# Designing an antibody against a bacterial HicB-like antitoxin

A methionine projects from a helix of this bacterial HicB-like antitoxin, beside a nonpolar loop and the edge of a β-sheet. Together they form the site approached by an antibody Fv. All structures and binding outcomes here are computed predictions, and none has been measured.

Target: MAKVKPQFTAVFEKSTKWYIGWVEEIPGVNTQGKTLTEAKKNLKEALAMVLESNREQAHRSHRGQHLIRTLITPATL

Starting Fv: VH: EVQLVESGGGLVQPGGSLRLSCAASGFDLRINLMHWVRQAPGKGLEWVAATFVPRRWKTYADSVKGRFTISADTSKNTAYLQMNSLRAEDTAVYYCARSIYTSKRLEFYWGQGTLVTVSS VL: DIQMTQSPSSLSASVGDRVTITCRASQSIYNLLAWYQQKPGKAPKLLIYSATRLDSGVPSRFSGSRSGTDFTLTISSLQPEDFATYYCQQLYTDYTFGQGTKVEIK

This is the structural model for those sequences.
């Protein structure tokens, strides 16, 4: 039985005129984009928001920028 | 512009069945996580079920597992909640809701609800 | 299921008071927490998402914070229109709600 792993998997699918992206482990972290690049960018931003720690938030710019870069494995499209 | 309209509520006897509908407009149901949430009279909110159509993924609250089925018809842009073996404690206003992250924000929208009364 | 323990169940406060409502998650949910306001006969309205981020159009007197699995909604100066019931909801897995906090204006 696998133990909890501290990584997240990005999955993308083209559906009609949109690329739909989501985090496999947390499907409620989902997004869209007209291109794969846009959907990937939006998903990374969403994931950064939901993974941000209180410590990271406290050390951020006073202008309220909350950008957290998270490496995740994209799905093959 | 964005709308969620629930329908199909009504009075039903214990042990009966109802199917609720959530007609969506102004957005594509396929790109959203769809939820059903209920609220019994005078009580708090209770999450019931969710579906994410691209994964054909569905999840249910323990209180309704085996009795309720969430589904979607993408050609009609409509989500459904099939409720079987209804009990008095299922009496509630049922809301549908949708969620998606766009442009560094969460969009979370609620319908206005449909009343289900389970009574003899 | 992830249990969300919300407190207090009700409170009374005067206009201008600082109000604090707490939710505690039974396990880590990261920042996957939302706060909602609900007035009688209405659908809930999103206030805070991702634990700390204000939804568009929500007054700046509302704020959210997180310390581990403890989440707080604060109203810095209570207004008459803030009389409502407030709920937290975790959005990590099974989307459970806290029990709610009824805020009554004295």
């Amino acid at each position: 039985m696998a133990k909890v792993k501290p990584q997240f998997t990005a999955v993308f699918e083209k559906s009609t005129k949109w690329y739909i992206g989501w985090v496999e482990e947390i499907p409620g972290v989902n997004t869209q984009g007209k291109t794969l690049t846009e959907a990937k960018k939006n998903l990374k931003e969403a994931l950064a928001m939901v993974l941000e720690s209180n410590r990271e938030q406290a050390h951020r710019s006073h202008r309220g920028q909350h950008l957290i870069r998270t490496l995740i494995t994209p799905a093959t499209l | 512009e964005v709308q969620l309209v629930e329908s199909g509520g009504g009075l039903v006897q214990p042990g009966g069945s109802l199917r609720l509908s959530c007609a969506a407009s102004g957005f594509d149901l396929r790109i959203n996580l769809m939820h059903w949430v209920r609220q019994a009279p005078g009580k708090g909110l209770e999450w019931v079920a969710a579906t994410f159509v691209p994964r054909r993924w569905k999840t249910y609250a323990d209180s309704v597992k085996g009795r309720f089925t969430i589904s979607a018809d993408t050609s009609k842009n409509t989500a459904y909640l099939q409720m079987n073996s209804l009990r008095a404690e299922d009496t509630a206003v049922y809301y549908c809701a949708r969620s998606i992250y766009t442009s560094k924000r969460l969009e979370f929208y609620w319908g206005q609800g449909t009343l289900v009364t389970v009574s003899s | 299921d992830i249990q969300m323990t919300q407190s207090p169940s009700s409170l009374s406060a005067s206009v201008g008071d600082r109000v604090t409502i707490t939710c505690r998650a039974s396990q880590s949910i990261y920042n996957l927490l939302a706060w909602y306001q609900q007035k009688p006969g209405k659908a809930p309205k999103l206030l805070i998402y991702s634990a700390t981020r204000l939804d568009s159009g929500v007054p700046s007197r509302f704020s959210g914070s997180r310390s581990g699995t403890d989440f707080t909604l604060t109203i810095s100066s209570l207004q008459p229109e803030d009389f409502a019931t407030y709920y937290c909801q975790q959005l990590y897995t099974d989307y459970t709600f806290g029990q709610g906090t009824k805020v009554e204006i004295k």

Numbering is sequential along each chain. Antibody residues are marked VH or VL, and unmarked residues belong to the target. Each trial is made from, and compared with, the best design so far.

Trial 1. VH T102H/VL Y30M changes a CDR-H3 threonine with no steady contact and a CDR-L1 tyrosine that rests on F8 and L51. Predicted affinity decreases sharply. No reliable complex emerges, so neither mutation can be singled out.

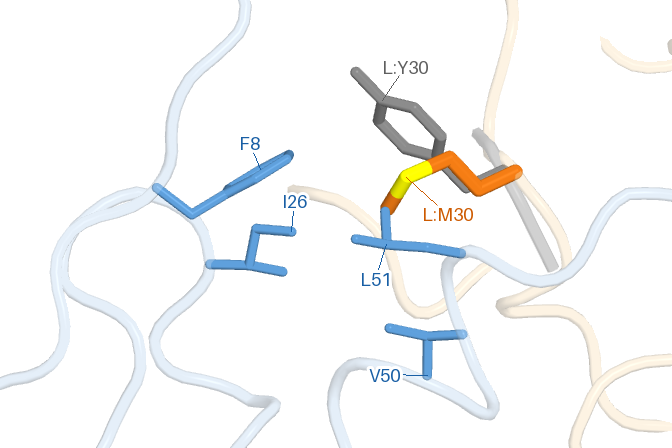
VL Y30M superimposed on the earlier pose near F8, V50 and L51, with the old side chain gray, the new one orange and target residues blue. The close-ups each come from a single predicted structure, whose polar contacts are dashed; the description keeps to bonds found in a majority of the models.

Trial 2. VH R105A/VL Y30T trims a CDR-H3 arginine that grazes M49 and replaces the same tyrosine. Again there is a large decrease in predicted affinity. The binding mode is uncertain, but threonine may be too short to cover F8 and L51.

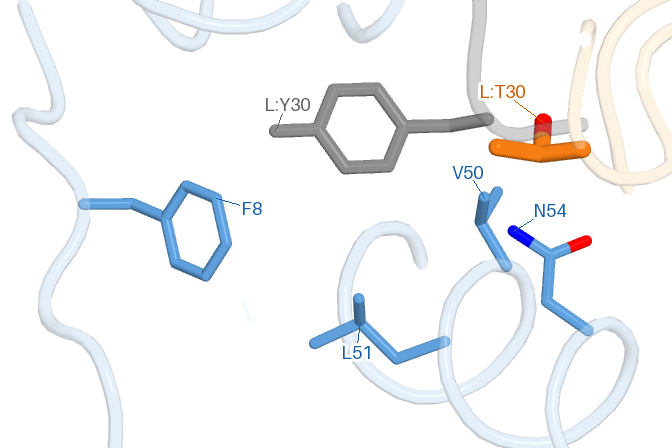
VL Y30T near F8, V50, L51 and N54.

Trial 3. VH S99E/VL Y30S pairs another replacement of that tyrosine with a change at a CDR-H3 serine that makes a backbone hydrogen bond with N30. Predicted affinity decreases steeply, with no dependable pose. These three losses all remove the VL Y30 ring, suggesting that it matters, although each includes a second mutation.

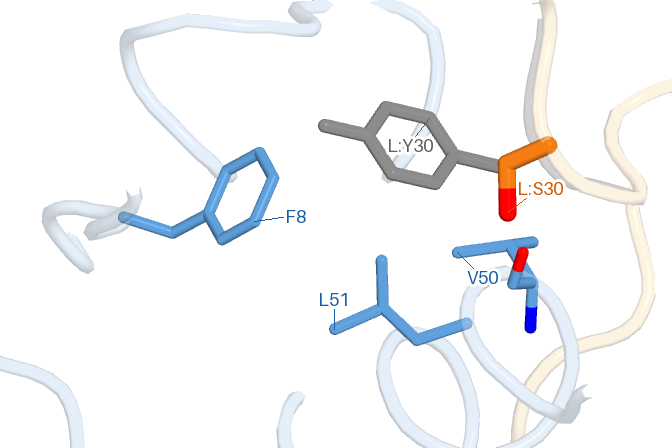
VL Y30S superimposed on the earlier pose near F8, V50 and L51.

Trial 4. VH I31E/P54W alters two residues facing the sheet. The CDR-H1 isoleucine touches I20, Q32 and N30, and the CDR-H2 proline lies against I20 and W22. Predicted affinity increases, and both mutations are kept. VH E31 hydrogen-bonds to S15, while VH W54 spans E13, S15, I20 and W22 and hydrogen-bonds to E13. This broader coverage probably outweighs the polar links lost at E24 and E52.

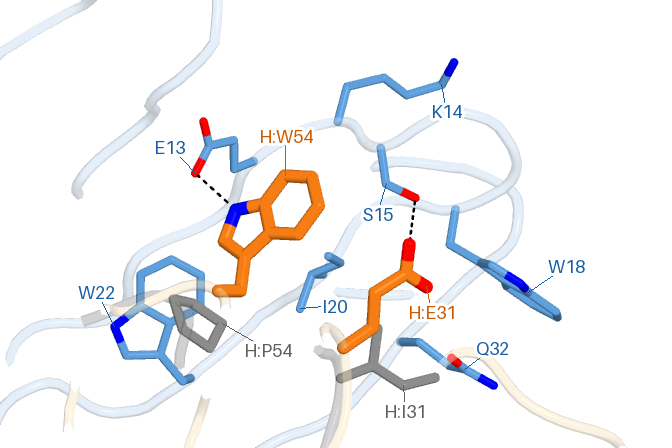
VH I31E/P54W among E13, S15, I20, W22 and Q32.

Trial 5. VH S103K/VL Y95F changes a CDR-H3 serine that brushes N42 and E45, and a CDR-L3 tyrosine in faint contact with P27 and G28. The pair brings a large increase in predicted affinity and is carried forward. VH K103 gains a backbone hydrogen bond with N42, and VL F95 settles onto P27 and G28. Without its hydroxyl, the ring may fit this nonpolar loop better, though either mutation could drive the gain.

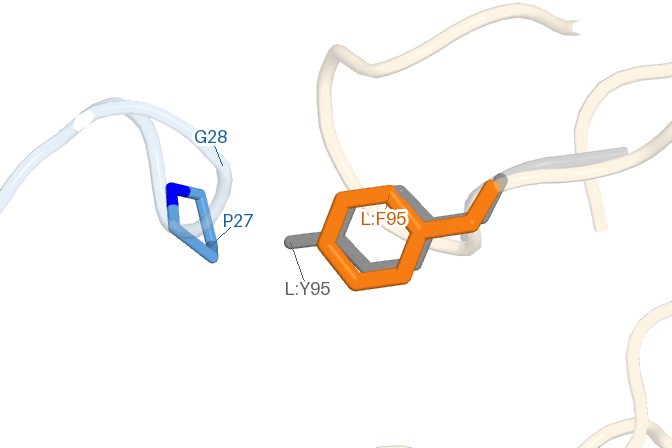
VL Y95F beside P27 and G28.

Trial 6. VH I100Q/K104V replaces two CDR-H3 residues, an isoleucine lying across N30, T31 and Q32 and a lysine resting on E45. Predicted affinity decreases greatly. Both new side chains make only glancing contact, and the hydrogen bond from VH S99 to N30 disappears. The loop probably loses its close fit along the strand.

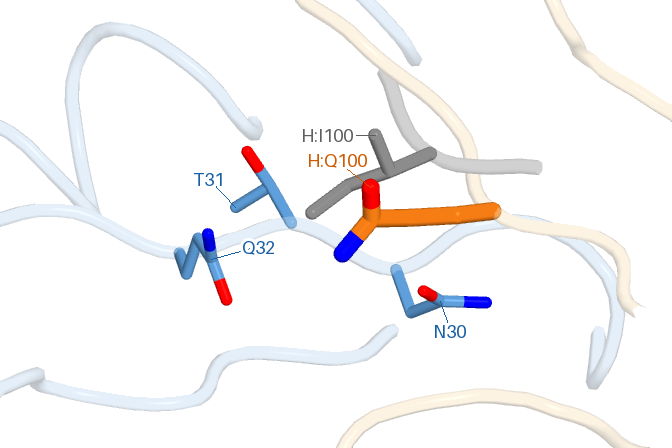
VH I100Q beside N30, T31 and Q32.

Trial 7. VH L33Y/S99H enlarges a CDR-H1 leucine touching G28 and the serine bonded to N30. The result is a decrease in predicted affinity. The new residues hydrogen-bond to the backbone of P27 and G28, respectively, but VL F95 loses P27 and VH Y101 loses V50. The added bulk may displace useful nonpolar packing.

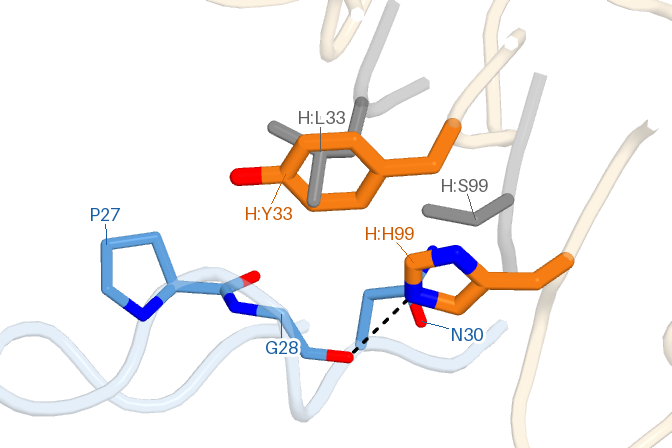
VH L33Y/S99H around P27, G28 and N30.

Trial 8. VH E31D/K103E shortens the glutamate that contacts S15 and I20, and reverses the charge of the lysine bonded to N42. Predicted affinity decreases. VH D31 keeps the S15 hydrogen bond but no longer packs against that residue, while VH E103 loses the N42 bond. A negative charge may be unwelcome so near E45.

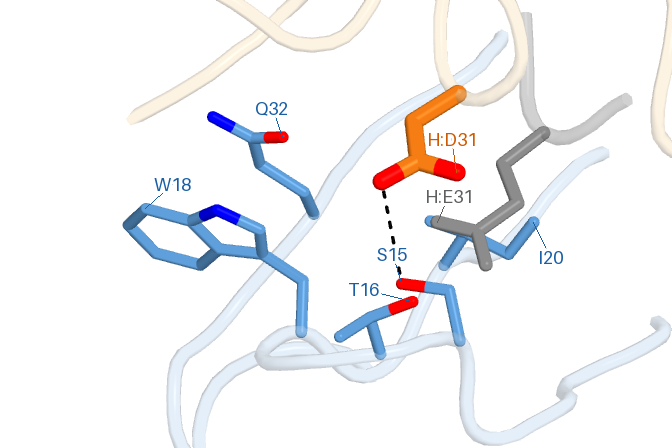
VH E31D near S15, W18 and I20.

Trial 9. VH T102I/VL R53Y changes a threonine that skims T31, Q32 and N42, and a CDR-L2 arginine lying on M49. Predicted affinity increases, and this becomes the best design so far. VH I102 packs against Q32, while VL Y53 stays on M49 and hydrogen-bonds to E52. Elsewhere, VH R55 forms a salt bridge with E24 and VL T52 reaches Q57. The gain may be spread over these contacts.

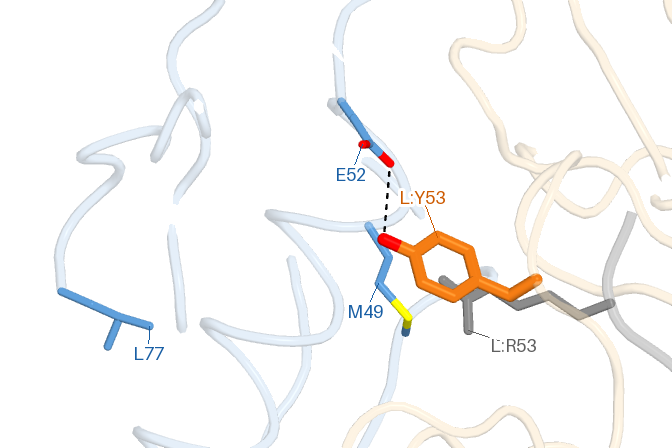
VL R53Y beside M49 and E52.

Trial 10. VH N32E/VL F95S mutates a CDR-H1 asparagine at the fringe of N30 and Q32, along with the phenylalanine covering P27 and G28. A steep decrease in predicted affinity follows. VH E32 remains peripheral, VL S95 has no lasting contact, and the E24 salt bridge goes. Uncovering the loop is a likely cause.

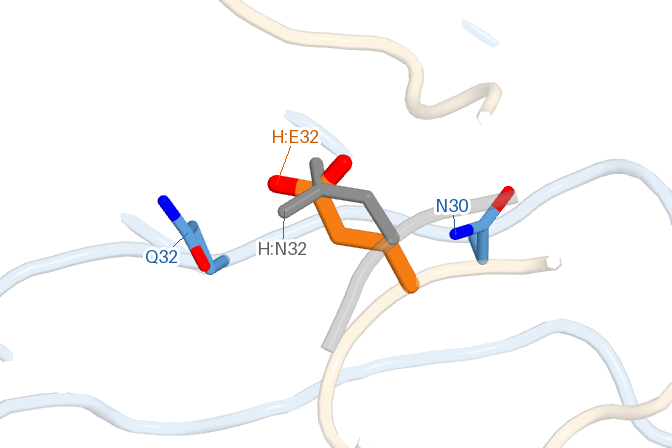
VH N32E near N30 and Q32.

Trial 11. VH R55S/VL Y92L removes the CDR-H2 arginine that lies on W22 and pairs with E24, and a CDR-L3 tyrosine touching I26. Predicted affinity decreases sharply. With no trustworthy pose, the lost charge pair and the lost ring are both plausible causes.

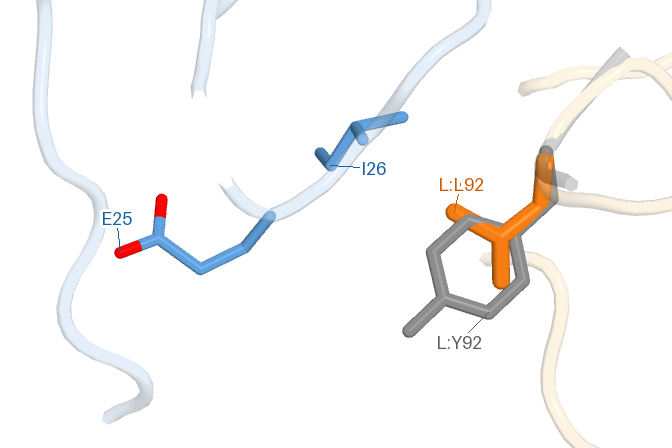
VL Y92L superimposed on the earlier pose near E25 and I26.

Trial 12. VH L33S/K103N puts smaller polar residues in place of the leucine on G28 and the lysine bonded to N42. The decrease in predicted affinity is large. The complex is too uncertain for its contacts to explain why.

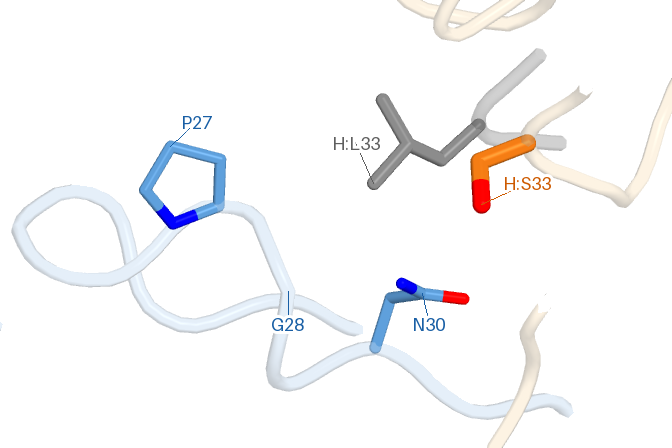
VH L33S near P27, G28 and N30.

Trial 13. VH L33V/Y101F shortens the same leucine and takes the hydroxyl from a CDR-H3 tyrosine, which packs on V29, A46 and M49 and makes backbone hydrogen bonds with N30 and T31. Predicted affinity decreases. VH F101 preserves all these contacts, whereas VH V33 shifts from G28 to N30 and the E24 salt bridge is lost. This points tentatively to the valine.

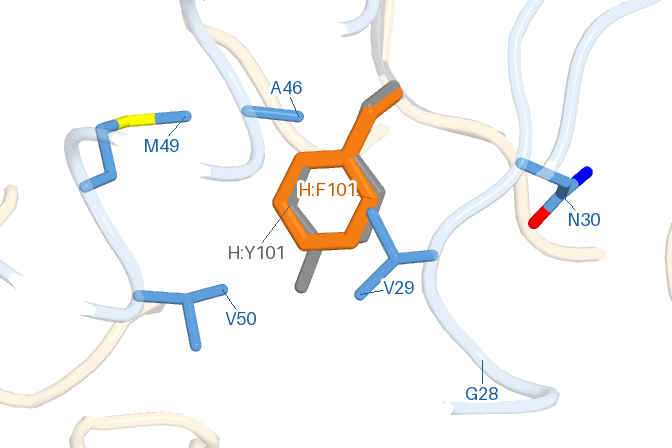
VH Y101F among V29, N30, A46 and M49.

Trial 14. VH R105V/VL F95N replaces the arginine grazing M49 and the phenylalanine on P27 and G28. Predicted affinity decreases greatly, and no convincing pose remains. Both positions also changed in earlier large losses, so either could be responsible.

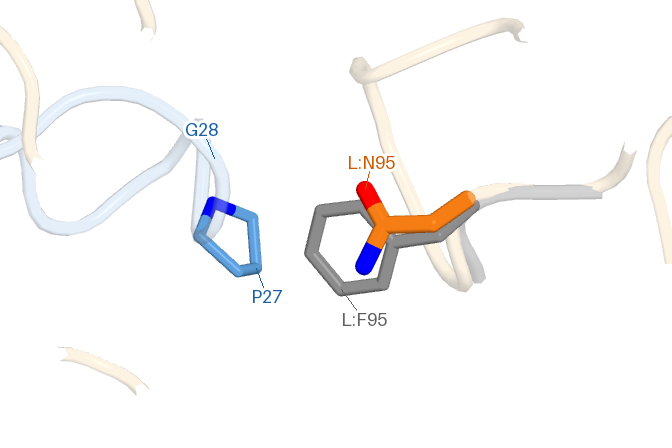
VL F95N superimposed on the earlier pose near P27 and G28.

Trial 15. VH K104Y/VL T52Y puts tyrosines in place of the lysine on E45 and M49 and the CDR-L2 threonine on Q57. Predicted affinity is essentially unchanged, and the pair is not kept. VH Y104 holds the same contacts and VL Y52 meets target R55, while VL Y53 loses its bond to E52. Long or bulky side chains seem able to serve at VH 104, whatever their charge.

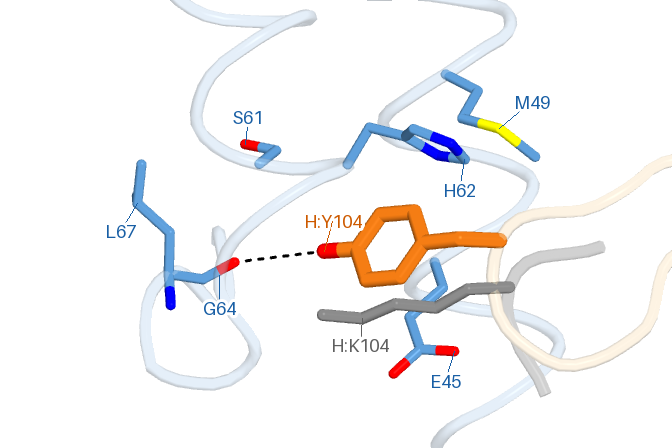
VH K104Y beside E45 and M49.

The best design overall comes from trial 9 and carries VH I31E/P54W/T102I/S103K and VL R53Y/Y95F. Its modelled interface is confident, and its predicted affinity is far above that of the start.

Final Fv: VH: EVQLVESGGGLVQPGGSLRLSCAASGFDLRENLMHWVRQAPGKGLEWVAATFVWRRWKTYADSVKGRFTISADTSKNTAYLQMNSLRAEDTAVYYCARSIYIKKRLEFYWGQGTLVTVSS VL: DIQMTQSPSSLSASVGDRVTITCRASQSIYNLLAWYQQKPGKAPKLLIYSATYLDSGVPSRFSGSRSGTDFTLTISSLQPEDFATYYCQQLYTDFTFGQGTKVEIK

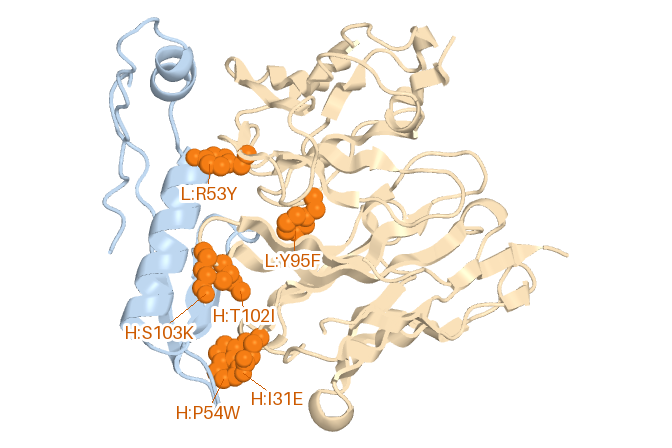
The final complex, with the target pale blue, the antibody pale orange and the mutated side chains as orange spheres.

Because every trial pairs two mutations, preferences at single positions are inferences. At the center, the predictions favor a ring at VH 101 against V29, A46 and M49, backbone bonds to N30, and isoleucines at VH 100 and 102 along the strand. They favor aromatic cover for the nonpolar patches: VH W54 on I20 and W22, VL F95 on P27 and G28, VL Y30 on F8 and L51, VL Y92 on I26, and VL Y53 on M49. Around the rim, they favor VH E31 reaching S15, VH R55 pairing with E24, and lysine at VH 103 near N42.

The changes to avoid, on these predictions, are small polar residues in place of the rings, an acid at VH 103, shortening of VH R105, and either crowding or uncovering G28, where VH L33 fares best.